Our target is a DUF882 domain-containing protein from Candidatus Aminicenantes bacterium.

Here is its sequence: MINDIKVSRNFKLYELESPDTHEVKIDKRMLSIIQTIRDYFQKPVIITSGYRTKEHNRAVGGVDNSYHTQGKAVDFFIKGIKPKELLRVSEYCGATGLGFYRGRHFIHIDIGKRRSWVKG

And here is the minibinder we start from: RRRKVTSTIYYTTKDDGVDVVLDITIESNPDNPDDVILTVKVKPSKKKKKKVKYENIYFFFFFFR

Computed backbone of the complex, before any changes:
């Protein structure tokens, strides 16, 4: 497995890579936030999207200059934890962008402009 | 001021025996010092190289200033 290297207590590089290239970008603050969320819940955090190359971001329908292309965003879920609670705790831990789409099982967090949304 | 640390890690994957080269950079943004980014680029290994054991890079990233 490429990127089988710990970058924090509970996270390895491969959890954060863009799947097209295995490249990683991750902001120190973003990593600290996701590790703090992990510490709070004491349950595995399942990252569904971390870094995205510009090409991969376009392929998945992301906006241009998405915080995912800067290593400043993470999409994730925790089994058994409802999206509303994930959002609340993520904001407490320092996330400033907070999003959820109804019908999806994960949330989006980032350290960009302060904003939140629930769609669907 | 900008600070930048670059490292190259060579290892062989446990599951399929693939030789991997990782170029790892940790760099601050001089315009925004709170903006510290770790970047990993993956390169194939084609020649006999010094092998470095799989590493934990956590402390280098979190203590970068």

Every structure and binding outcome that follows is an in silico prediction, not a measurement.

Our first design makes three substitutions in the binder: Y10L, Y58G and F61L. Y10, on the first strand, has no steady contact. In the helix, Y58 rests against target V7 and S8, and F61 against target V7, I26, K28 and L31. The design scores level with the start, which remains the parent sequence, the one we build on. Glycine loses the tyrosine's contacts and L61 only grazes the target, but binder F64 now meets target K28 and L31, perhaps compensating.

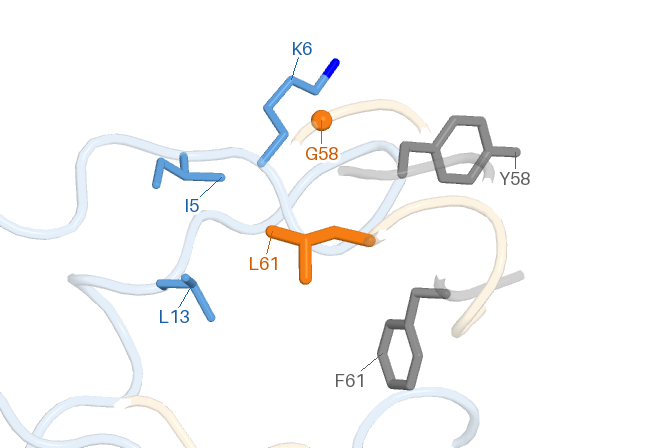
F61L and Y58G near target I5, K6 and L13, with old side chains overlaid in gray, new ones in orange and target residues in blue. Each close-up shows one of several predicted models, with close polar atoms joined by dashes; only those that persist from model to model count as bonds in the text.

Next we pair F61L with V36A. Binder V36, on the third strand, lies against target K28 and shares a backbone hydrogen bond with it. This design outperforms the parent sequence in silico, and both substitutions carry forward. Alanine keeps both interactions, while L61 just brushes target I5 and K6. The binder shifts, its backbone gaining a hydrogen bond from P33 to target K28 and losing one to target R29. Smaller side chains may let it settle better, though neither substitution can take sole credit.

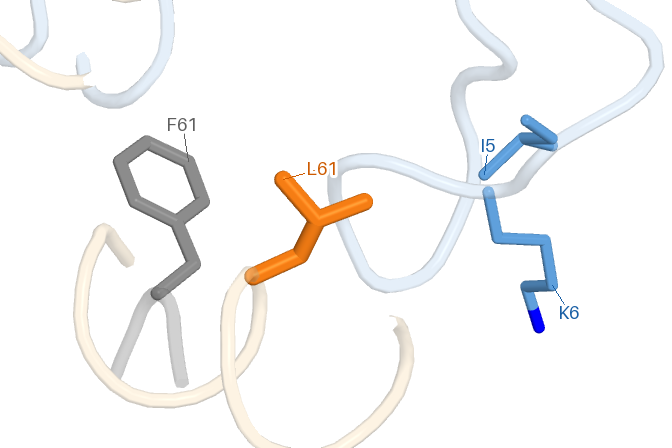
F61L beside target I5 and K6, with the old binder overlaid on the new pose.

Now consider D35Q, L38Y and L61G. Binder D35 and L61 make only glancing contacts, whereas L38, in the third strand, meets target I26 through both side chain and backbone. The result scores far below the parent sequence. Q35 leans on target R29, but the pose moves, and Y38 keeps only the backbone bond. Tyrosine may fit this hydrophobic spot poorly.

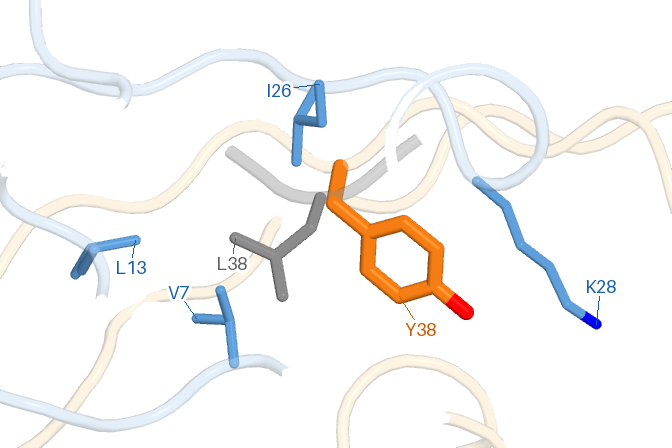
L38Y among target V7, L13, I26 and K28.

L38F and V40L enlarge two third-strand side chains. Just as L38 pairs with target I26, V40 pairs with target V24, and it also touches target L13. By the model, this design is less likely to bind than the parent sequence. Those contacts survive and F38 reaches target K28, yet the binder shifts and its V42 leaves target H22. The added bulk may displace the strand.

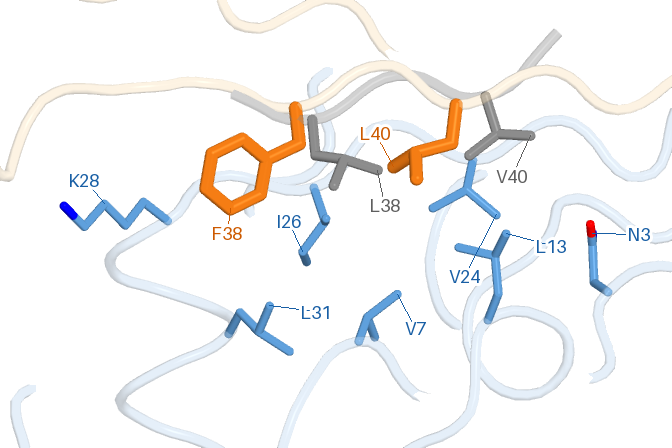
L38F and V40L with target L13, V24, I26 and K28.

Then come K14T, on the first strand, and V52A, in a loop, where neither original residue has a steady target partner. We see essentially no change in score. Binder T12 and V42 pick up target I2, and T14 skims it, but other contacts with target M1, I2 and N3 disappear. It looks like an even trade, and we keep the parent sequence.

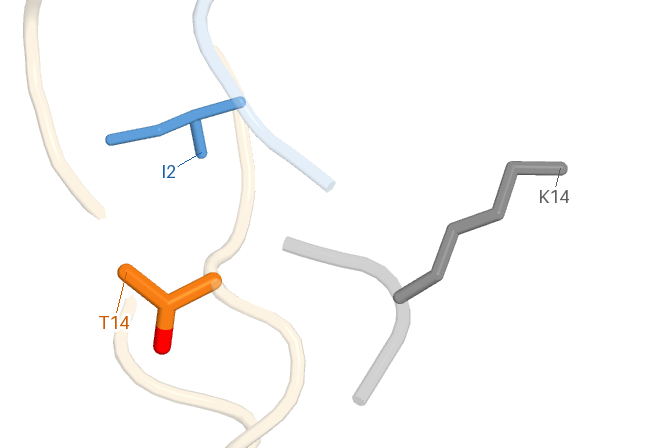
K14T beside target I2, with the old binder overlaid.

Take L22F, L38W and L61S together. L22, on the second strand, and L61 lightly touch the target's N-terminal stretch, while L38 sits against target I26. This design underperforms badly in silico, and the model cannot place it reliably. Crowding by two larger rings is possible, but we have no contacts to check.

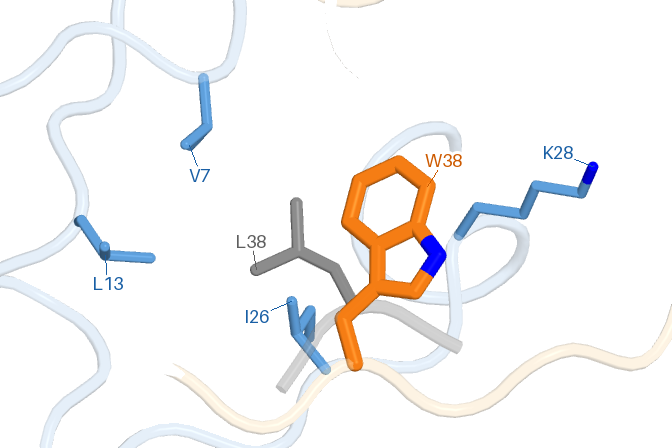
L38W with target V7, L13, I26 and K28.

Another design combines D16I, I37N and V40W. Loop residue D16 has no steady contact, I37 lies against target K25 and D27, and V40 against target L13 and V24. Predicted binding falls far below the parent sequence's, with no dependable pose. Tryptophan may be too large for valine's place, and asparagine is a poorer strand former than isoleucine.

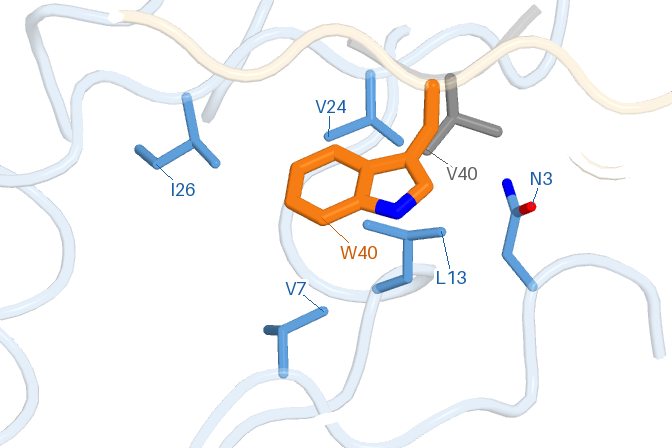
V40W with target L13, V24 and I26.

What about V52A with E55L? Both are loop positions without a lasting hold on the target. The design scores about the same as the parent sequence and is set aside. Neither new side chain engages the target, which probably explains why the added leucine buys nothing.

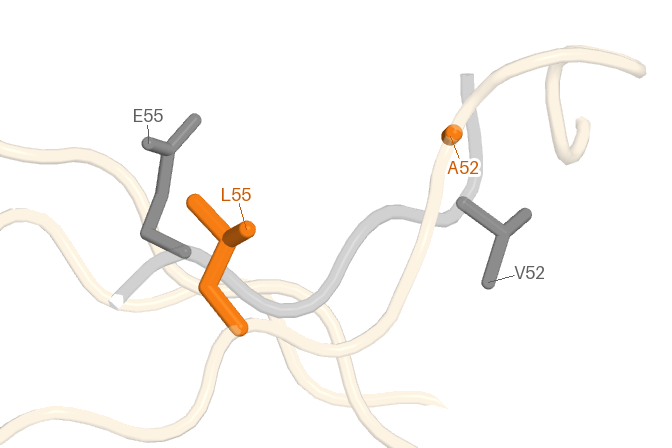
E55L and V52A, with no target residue close enough to draw.

We turn to L38H, F64I and R65E. L38 contacts target I26, helix residue F64 covers target K28 and L31, and the terminal R65 touches target S8. The model finds this design much less likely to bind and gives it no clear placement. Polar histidine may suit I26 poorly, although the changes at the binder's tail could also matter.

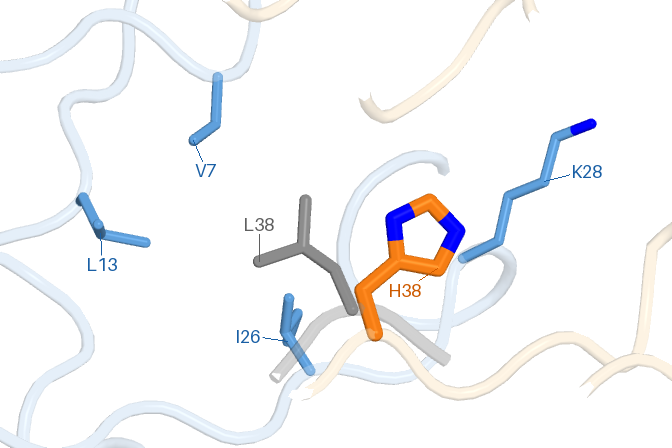
L38H among target V7, L13, I26 and K28.

In the next design, L22I, L38Q and K41S alter a light contact with the target's N-terminus and two third-strand contacts, L38 with target I26 and K41 with target E23. It scores far below the parent sequence, and its pose is uncertain. Plausibly, glutamine is too polar, or serine gives up a useful positive charge near the glutamate.

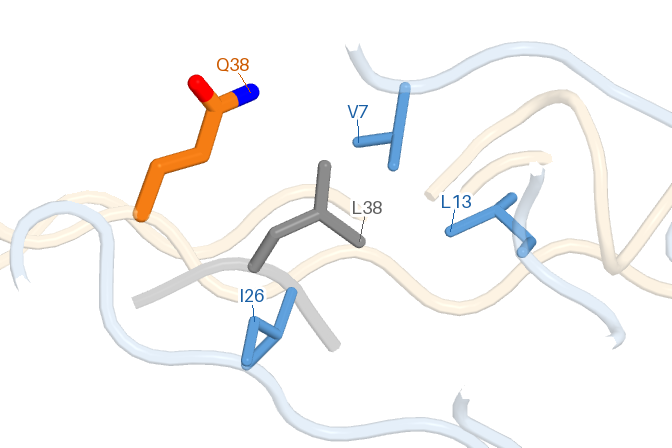
L38Q laid onto the parent's pose, near target V7, L13 and I26.

L38I and K41N change those same partners of target I26 and E23. In silico, the pair underperforms by a wide margin, with no trustworthy pose. Isoleucine is hydrophobic like leucine but branches closer to the backbone, so shape may matter here. The loss of the lysine could equally be responsible.

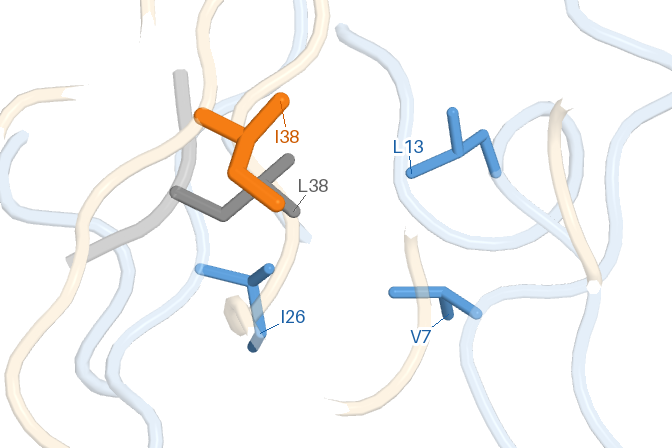
L38I laid onto the parent's pose, near target V7, L13 and I26.

Now we combine L38W, L61I and F64Y. In the parent sequence, L38 meets target I26, L61 grazes target I5 and K6, and F64 lies on target K28 and L31. The design scores below the parent sequence. W38 retains both interactions with I26, so tryptophan need not abolish the pose. However, I61 and Y64 make no steady contact, and binder P33 loses its bond to target K28, which may account for the drop.

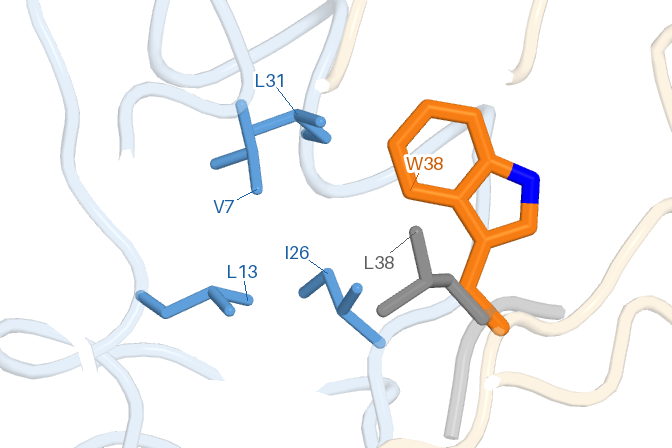
L38W with target V7, L13, I26 and L31.

F64Y also appears with L38R and T39M. Beyond the hydrophobic contacts of L38 and F64, this changes T39, a third-strand residue that skims target V24 and K25. Binding becomes far less likely, by the model, and no reliable complex emerges. A charged arginine beside target I26 is one plausible cause.

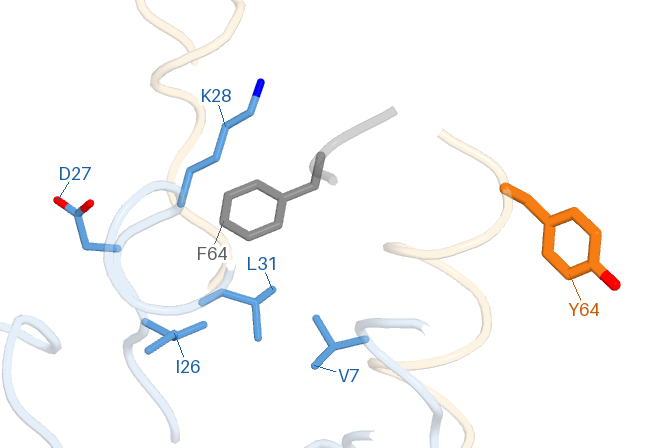
F64Y laid onto the parent's pose, near target V7, I26, K28 and L31.

I37V and F64L trim two hydrophobic side chains, the first lying on target K25 and D27, the second on target K28 and L31. The score hardly moves, so the parent sequence stays. V37 keeps target K25, while L64 touches target S8 and L31. Both positions seem to tolerate something smaller.

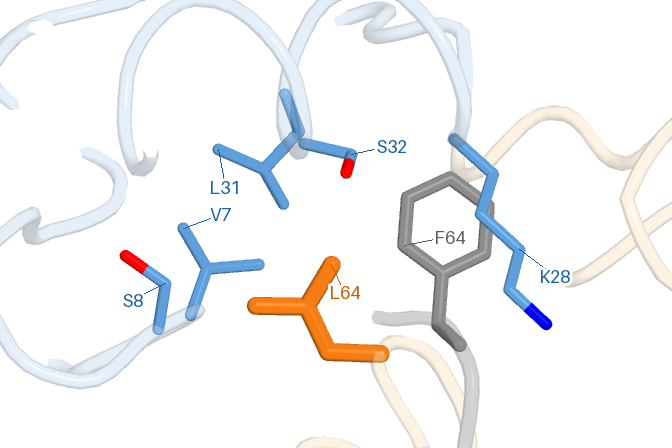
F64L near target S8, K28 and L31, with the old binder overlaid.

L38Y and T39F put neighboring rings on the third strand, where leucine meets target I26 and threonine brushes target V24 and K25. This design heavily underperforms the parent sequence in silico. Without a credible pose, we can only suspect that the rings obstruct strand pairing.

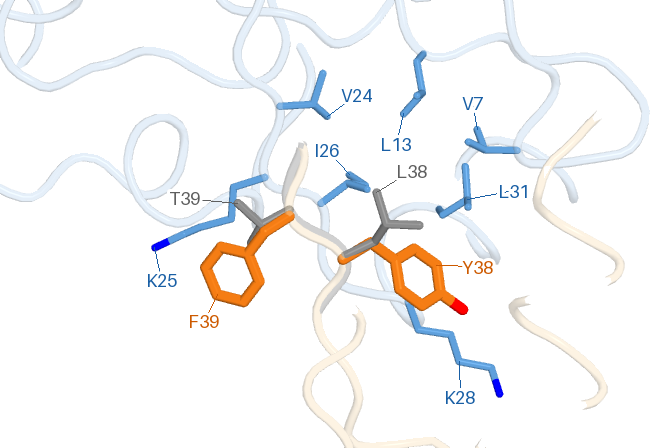
L38Y and T39F with target L13, V24, K25 and I26.

Next are A36G, I37V and F64R. A36 touches target K28, I37 target K25 and D27, and F64 target K28 and L31. By the model, this design is about as likely to bind as the parent sequence, which we retain. G36 keeps only its backbone bond, V37 holds target K25, and R64 has no steady partner. Binder F62 and F63 may compensate by reaching target K28, S32 and Q35.

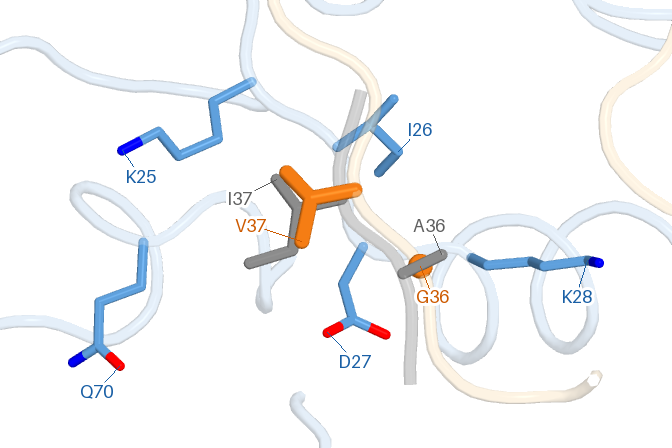
A36G and I37V beside target K25, D27 and K28.

Now K14T and V52A return, joined by Y58G in the helix. In the current parent sequence, none of these three residues steadily touches the target. The design scores above the parent sequence and replaces it. Binder T12, T14 and V42 gather around target I2, and Y10 meets target I5, while binder Y11 and T13 let go of target N3 and M1. Since K14T and V52A were neutral as a pair, Y58G appears to tip the balance in their company. Glycine makes no steady contact itself, so the contacts do not directly explain why.

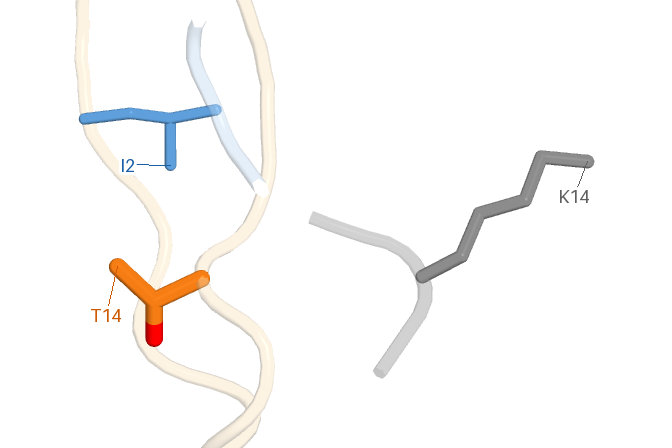
K14T and target I2, with the old binder laid onto the new pose.

From there we make V42P and K53S. V42, on the third strand, contacts target I2 and H22, while loop residue K53 has no regular partner. The design underperforms its parent sequence in silico. Proline keeps both contacts and adds target E23, but the first strand trades its Y10 and T12 contacts for others, including the earlier ones with target M1 and N3. Proline's constrained backbone may distort the sheet.

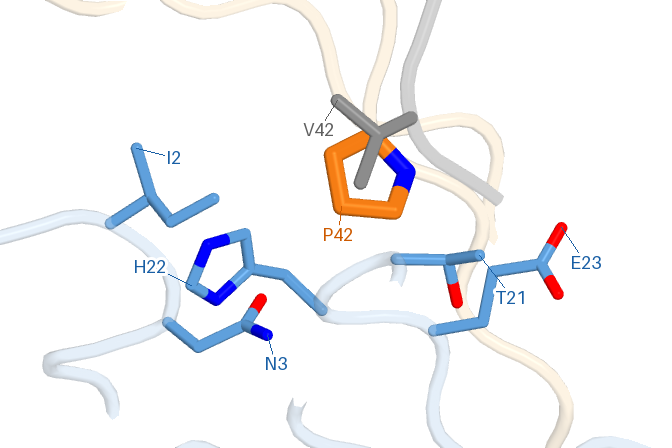
V42P with target I2, H22 and E23.

Consider D15G, A36V and I57L. Loop residue D15 hydrogen-bonds to the backbone of target M1, A36 pairs with target K28, and helix residue I57 rests on target I5. This design scores far below the parent sequence and cannot be placed with confidence. The starting binder docks with valine at 36, so that alone seems an incomplete explanation. The missing aspartate or the reshaped contact with I5 may contribute.

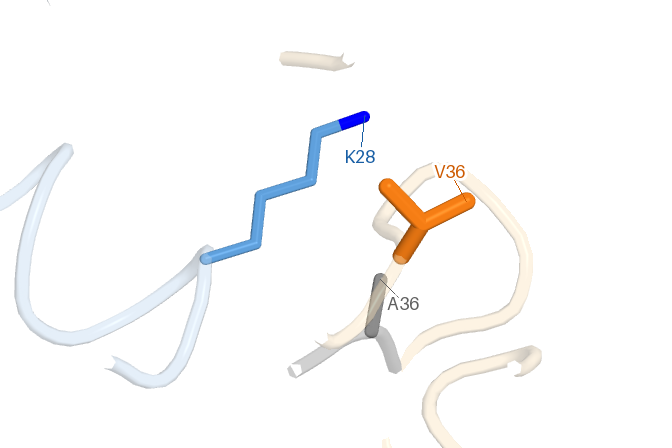
A36V laid onto the parent's pose, beside target K28.

The best design overall therefore carries K14T, V36A, V52A, Y58G and F61L. It outperforms the start in silico, and the model is confident of its interface.

Here is its sequence: RRRKVTSTIYYTTTDDGVDVVLDITIESNPDNPDDAILTVKVKPSKKKKKKAKYENIGFFLFFFR

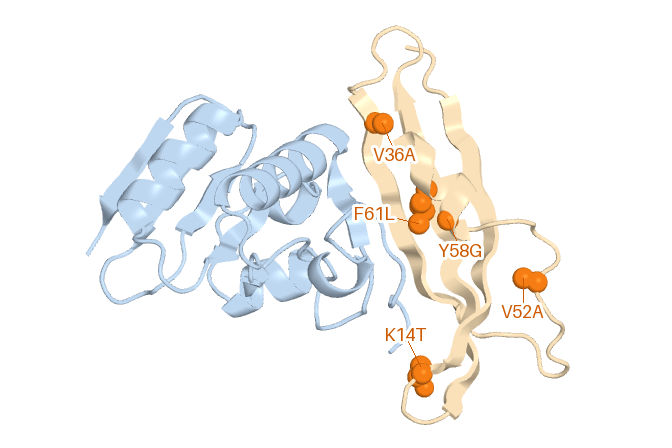
The final complex, with the target pale blue, the binder pale orange and the substituted side chains as orange spheres.

So what does this target want? The predictions favor a binder strand whose positions 36, 38 and 40 pair, backbone to backbone, with target K28, I26 and V24. They favor a small residue at 36, leucine at 38, and valine at 40 against target L13 and V24. Every design replacing L38 or V40 scores lower, though each also carries other substitutions.

Around that strand, the preferred design surrounds target I2 with binder T12, T14, L22 and V42, covers target I5 with hydrophobic Y10 and I57, and bonds D15 to the backbone of target M1. Binder F64 lies across target V7, I26, K28 and L31, although that position tolerates leucine or arginine in an earlier parent sequence, and 37 accepts valine as well as isoleucine. Large rings at 58 and 61 appear dispensable. What the predictions suggest avoiding is bulky, polar or charged replacements at 38, extra bulk at 40, and proline in the pairing strand.